Q: The target is a bacterial DUF433 domain-containing protein: MIESRTLEGLISKDPQIHNGRPTIAGTGNTVRAIAIMYKQGLTPEEITVELPLSLAQVYAALTYYHLNTDEIEADIRRDSEAELKEKYGRSING

The starting binder is a nanobody: EVQLVESGGGVVQPGGSLRLSCAASGFALSNAIMYWYRQAAGIERELIASINIIGRTSYVDSVKGRFTISRDNSENTMYLQMNSLRAEDTGLYYCTAIGLIREGDSTDTATYWGQGTLVTVSS

Computed backbone of the complex, before any changes:
């Protein structure tokens, strides 16, 4: 057993949590929400104020995002297009 | 029910100005990143301006210095002031929001789109 903590296991995909979307392990906080907060200009420290997370957890989510940018951005886009179609087609906008 | 409703589009001569509005209901603009996109015929939607929850703005190079995004949280409305309009600014303008959805120790996001408002710049 190595003495140092590792990054393994900090991010999980559980089919029962947000349909398997990457989350911070042990929570339902999605990587994409963390990535969006970061892209909004919040620092990792400010994100820990908004969510009850450690800096290690926030940095793990951001590391996952940067290693898997296409995956996370595609998930954001797919959800965006689905919401537009549902809301636009069902609302009085039609 | 969440709605984003754009208004203020119209026909204007080159060099003219328009102010677009995006009125939000069903969520608070203060809890979201707000964006303006535009789509010209035959072209994919283009992100042109954004304003985040702390008020920081960003613009694509083609509109910098001509367009200004702002919001009024008391009216729950975002604006796009468009000055020095050019023919290439013609298109359908959409507002978009990415809001944070928080329930317990679960945080995810939701994205909302408006229907668009048409801007035509022609002489």
């Amino acid at each position: 057993m190595i003495e140092s903590r590792t990054l393994e296991g900090l991010i999980s995909k559980d089919p029962q949590i947000h349909n398997g979307r990457p989350t911070i392990a042990g929570t339902g906080n999605t990587v994409r929400a963390i990535a969006i907060m970061y892209k909004q200009g919040l620092t990792p420290e400010e994100i820990t104020v908004e969510l009850p997370l450690s800096l290690a957890q926030v940095y793990a989510a951001l590391t996952y995002y940067h290693l898997n940018t296409d995956e996370i951005e595609a998930d954001i886009r797919r959800d965006s297009e689905a919401e537009l179609k549902e809301k636009y087609g069902r609302s009085i906008n039609g | 029910e969440v709605q984003l409703v754009e208004s203020g589009g119209g026909v204007v001569q080159p060099g003219g100005s328009l102010r677009l509005s995006c009125a939000a209901s069903g969520f608070a603009l203060s809890n979201a990143i707000m964006y303006w996109y535009r789509q010209a015929a035959g072209i994919e939607r283009e992100l042109i301006a954004s304003i985040n929850i702390i008020g920081r703005t960003s613009y694509v190079d083609s509109v910098k210095g001509r367009f200004t995004i702002s919001r009024d949280n008391s009216e729950n409305t975002m604006y796009l002031q468009m000055n020095s309009l050019r023919a290439e600014d013609t298109g359908l303008y959409y507002c978009t929001a990415i809001g944070l959805i928080r329930e317990g120790d679960s945080t995810d996001t939701a994205t909302y789109w408006g229907q668009g408002t048409l801007v035509t710049v022609s002489s």

Where do they meet?

A: The binder's CDR3 lies along target loop residues H18, R21 and G28 to T30, and reaches helical residues including R32, I36 and M37. CDR1 and CDR2 sit around target Q40, and the framework meets target S80 to Y88. Numbering is sequential along each chain, not an antibody scheme. All structures and outcomes here are computed, so experiments might show otherwise.

Q: Binder D108 forms salt bridges with target R21 and R32, hydrogen-bonds to T30 and rests against H18. How does D108E rate?

A: Harmful, the prediction says. No reliable pose emerges, but glutamate keeps the charge, so its extra length probably fits this polar site poorly.

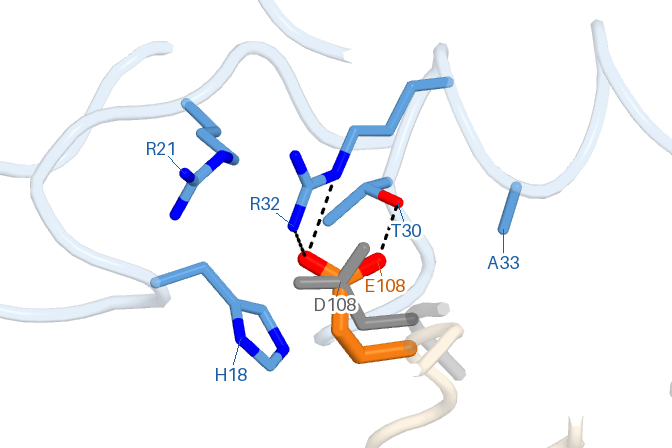
D108E beside target H18, R21, T30 and R32, with the old side chain gray, the new one orange and target residues blue. Here and below, any dashes link polar atoms that lie close in one sampled model; only those that persist from model to model count as bonds in the text.

Q: Binder T111 rests on target S80. Is T111Q tighter, looser or the same?

A: Looser, as modelled. Glutamine adds a hydrogen bond to target S80, but binder D105 loses its backbone bond to target G28. Disturbing CDR3 may cost more than the new contacts return.

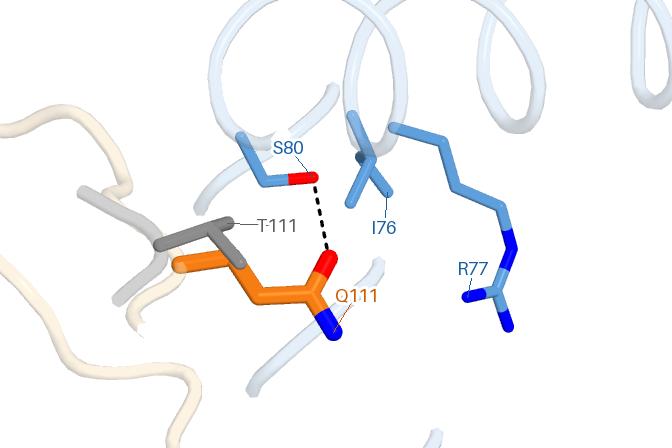
T111Q near target I76, R77 and S80.

Q: Binder I53 touches target L42, and binder R102 forms a salt bridge with target E50. What would you expect from I53T with R102H?

A: Expect roughly unchanged binding. The pose shifts, threonine hydrogen-bonds to the target's Q40 backbone, and histidine only grazes target L51. New contacts may offset the lost salt bridge.

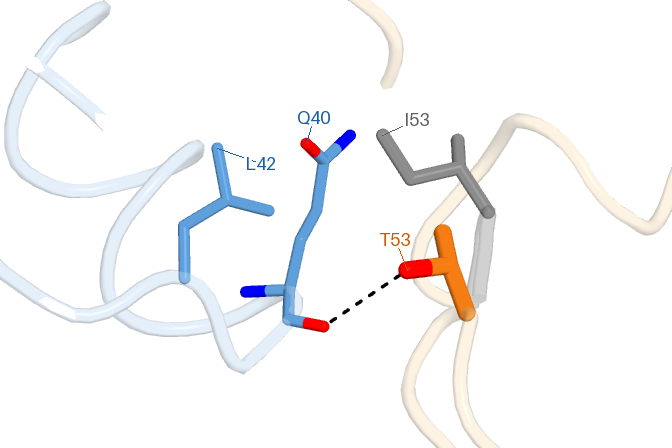
I53T beside target Q40 and L42.

Q: Binder T107 hydrogen-bonds to target N29 and T30 and leans on L51. Does T107W improve or spoil binding?

A: It is predicted to do neither. Tryptophan keeps the backbone bonds and reaches target M37, but the binder shifts, and the side-chain bond to target N29 and salt bridge to E50 disappear. Gains and losses plausibly cancel.

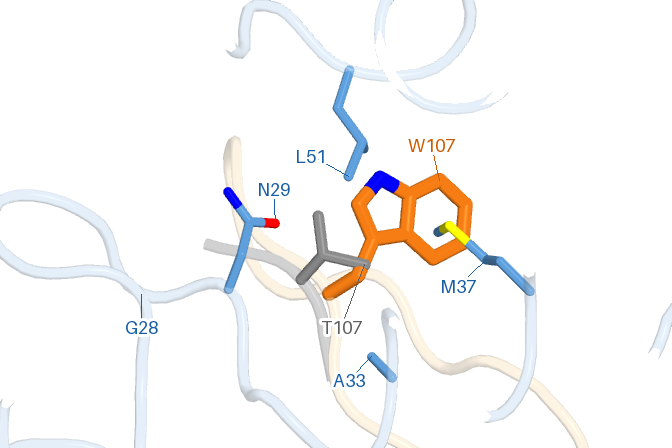
T107W near target N29, M37 and L51.

Q: Rate R102L with T107H, replacing the binder's partners for target E50 and N29.

A: Most likely harmful, by the prediction. The pose is uncertain. Losing both polar interactions could explain it, though this step cannot separate the substitutions.

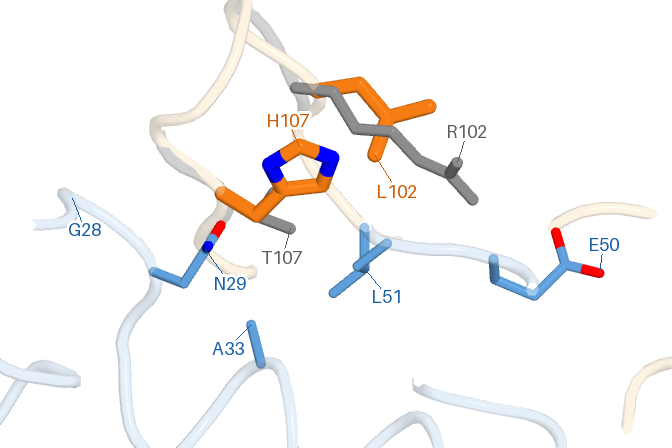
R102L and T107H near target N29, E50 and L51.

Q: Back to binder D108, paired with target R21 and R32. What is the verdict on D108S?

A: Far looser in the prediction, with no dependable pose. Serine is short and uncharged, so it presumably leaves those arginines without a partner.

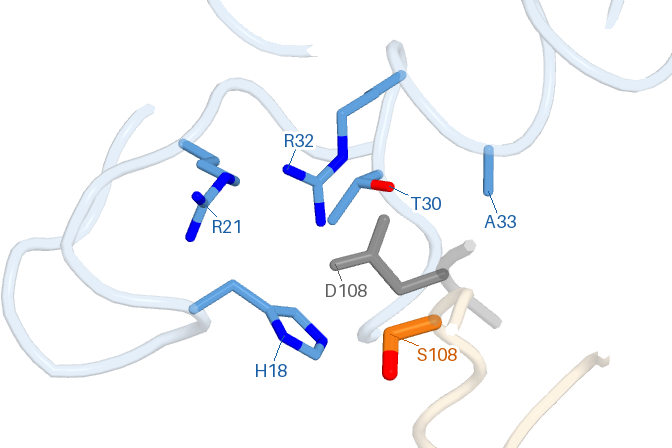
D108S among target H18, R21, T30 and R32.

Q: Binder I53 lies against target L42, and binder I98 against target I36. What should I expect from I53T plus I98Q?

A: Expect weaker binding, likely. The new contacts are unresolved. I53T appeared in a neutral pair earlier, so suspicion falls on polar glutamine facing hydrophobic target I36, but that remains an inference.

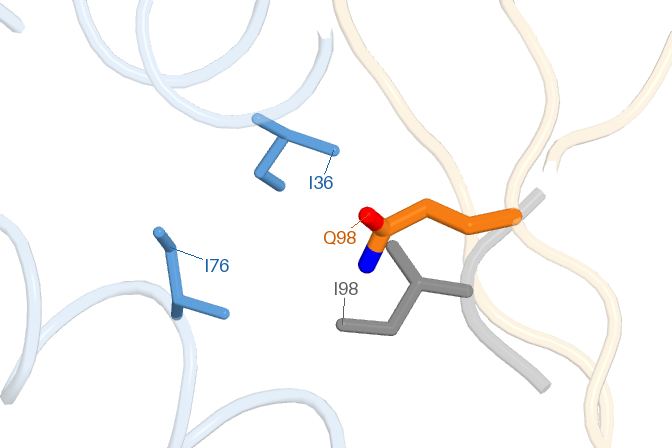
I98Q beside target I36 and I76.

Q: Does T111L, at the binder's contact with target S80, help or hurt?

A: It is predicted to hurt, and the binder's placement is unclear. Both glutamine and leucine fare worse than threonine, suggesting that this spot suits a small side chain.

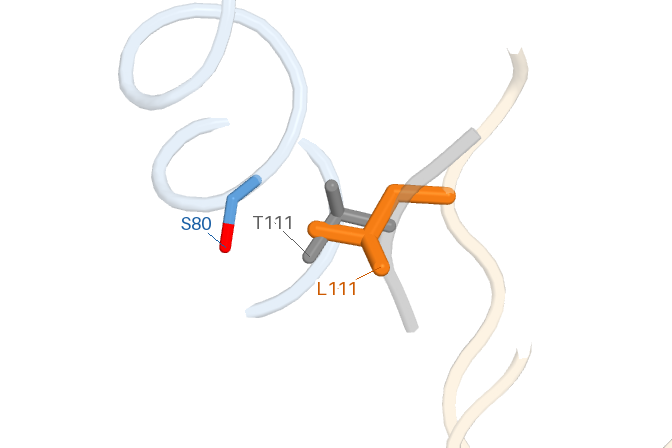
T111L beside target S80.

Q: How would you rate D108A, again at the aspartate facing target R21 and R32?

A: Very harmful to predicted binding, with no trustworthy pose. Alanine offers neither charge nor side-chain hydrogen bonds. Since glutamate costs less than serine or alanine, charge seems to matter most, and length next.

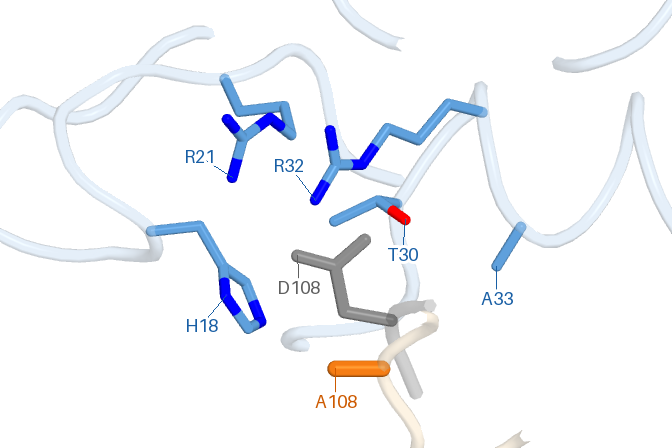
D108A laid onto the earlier design's pose, near target H18, R21, T30 and R32.

Q: Give a verdict on I98F, where the binder's isoleucine meets target I36.

A: Looser, as computed, and no pose is convincing. Phenylalanine is hydrophobic yet loses out as the glutamine pair does, so shape probably matters here too.

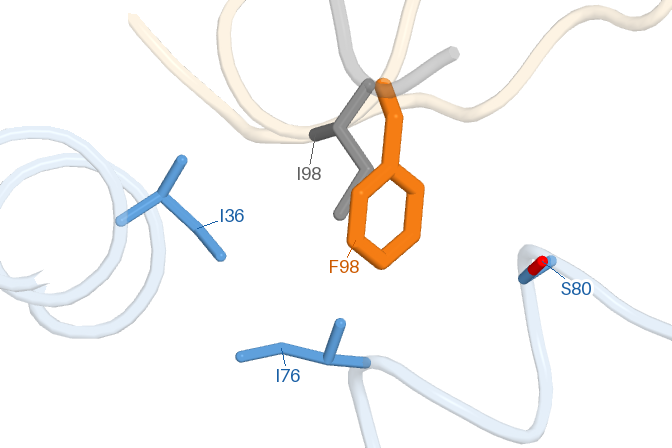
I98F near target I36, I76 and S80.

Q: Binder I54, in CDR2, has no consistent target contact. What would you expect from I54L?

A: Expect stronger binding, probably. Leucine settles against target L42 and E46, perhaps because branching farther from the backbone suits that surface in this design. This variant replaces the start as the current lead.

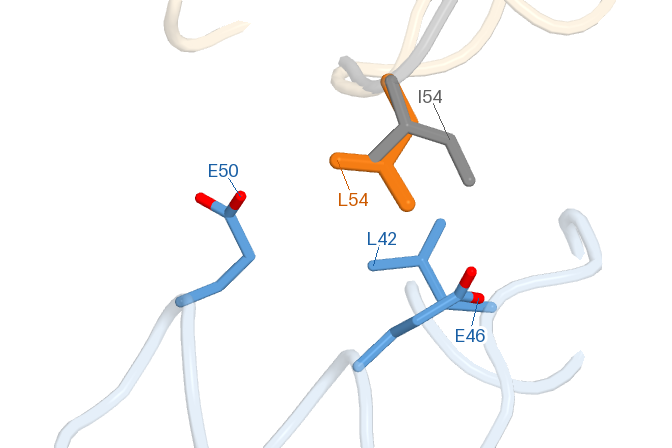
I54L near target L42, E46 and E50, with the old binder laid onto the new pose.

Q: Binder L100 touches target M37. Does L100F improve or spoil the current lead?

A: It improves predicted binding. The ring spans target A33, I36 and M37, although binder I33 loses touch with target I36. Broader coverage of this hydrophobic helix face is the likely reason. L100F is carried forward with I54L.

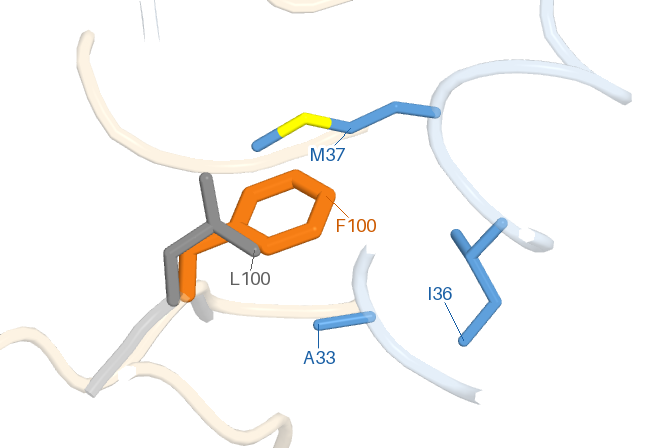
L100F beside target A33, I36 and M37.

Q: Binder E103 makes no lasting contact with the target. Rate E103D.

A: Neutral, by the prediction. Aspartate keeps the charge and also stays clear of the target, which probably explains it. Binder I33 regains target I36 without evident benefit, and the current lead keeps E103.

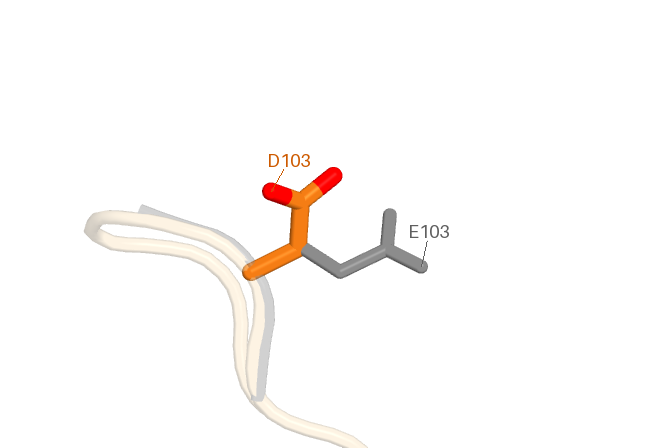
E103D, with no target residue close enough to draw.

Q: Binder I33 rests on target Q40, while binder G99 has no regular partner. Tighter, looser or the same with I33V and G99Y?

A: Tighter, as modelled. Valine still meets target Q40 and tyrosine finds no stable contact, so the contacts do not explain the gain, and neither substitution can be credited alone. Both join the current lead.

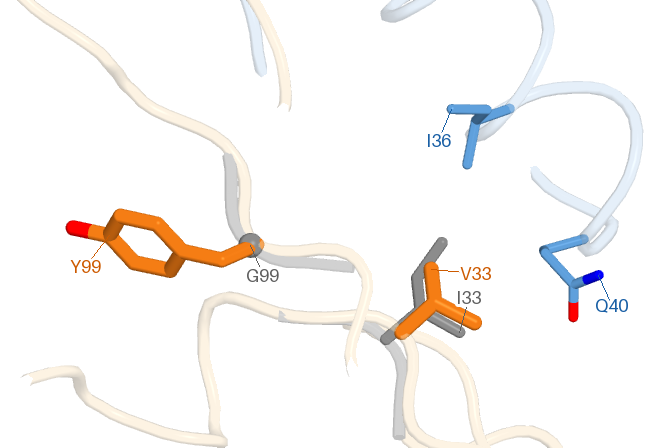
I33V and G99Y near target I36 and Q40.

Q: Binder T107 now bonds through its backbone to target G28, N29 and T30, and through its hydroxyl to N29. What should T107N do?

A: Expect weaker binding. Asparagine keeps the links to target G28 and T30 and the packing, but loses the hydrogen bonds to N29. Unlike tryptophan, it reaches nothing new that might compensate. Threonine stays.

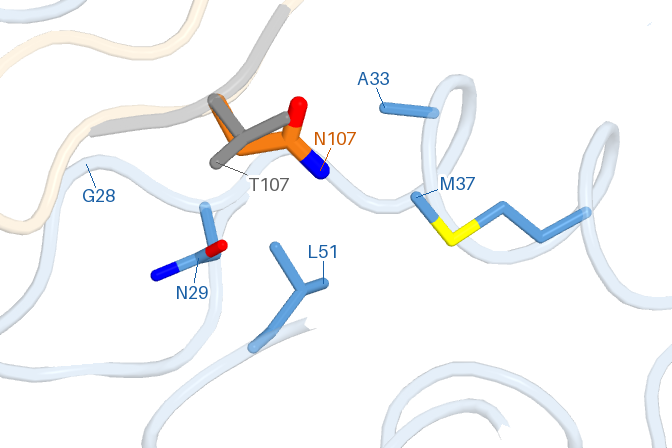
T107N near target G28, N29 and L51.

Q: Binder L54 lies against target L42 and E46. Does reverting it, L54I, help or hurt?

A: Seemingly neither, in the prediction. Isoleucine keeps target L42 and loses E46, while binder I53 gains target M37. Isoleucine now makes a contact it lacked at the start, so leucine's earlier advantage may depend on the surrounding residues. The current lead keeps leucine.

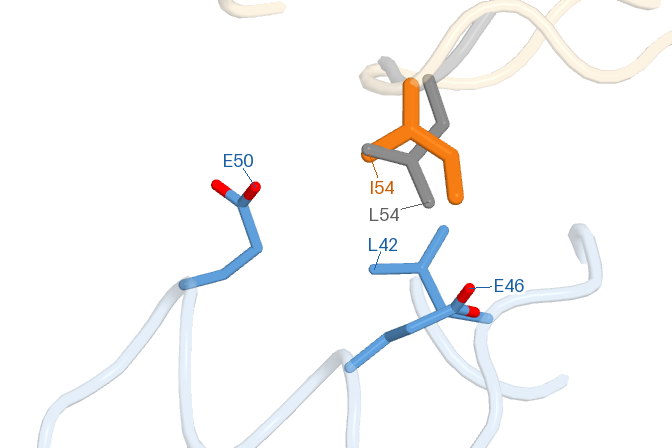
L54I near target L42, E46 and E50.

Q: Which design comes out best overall?

A: The one carrying I33V, I54L, G99Y and L100F, which has a confidently modelled interface and is predicted to bind far better than the start.

Its sequence is: EVQLVESGGGVVQPGGSLRLSCAASGFALSNAVMYWYRQAAGIERELIASINILGRTSYVDSVKGRFTISRDNSENTMYLQMNSLRAEDTGLYYCTAIYFIREGDSTDTATYWGQGTLVTVSS

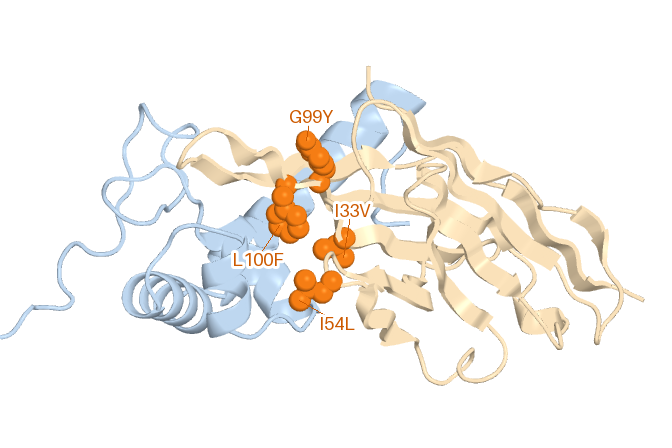
The whole final complex, target pale blue and binder pale orange, with side chains that differ from the start as orange spheres.

Q: What does this target want from a binder?

A: The predictions favor a polar CDR3 anchor with hydrophobic packing beside it. Above all, they favor aspartate at binder 108, facing target R21 and R32. Binder residues 105 to 107 hydrogen-bond along target G28 to T30, with threonine suiting position 107 and tryptophan tolerated.

Against the target helix bearing A33, I36 and M37, they favor phenylalanine at binder 100 and isoleucine at 98. Near target L42, leucine suits binder 54, though isoleucine does about as well in the final design. Binder V33 and Y99 are supported only as a pair.

The predictions argue against removing the charge or adding length at binder 108, longer side chains at 111, phenylalanine and probably glutamine at 98, asparagine at 107, and combining R102L with T107H.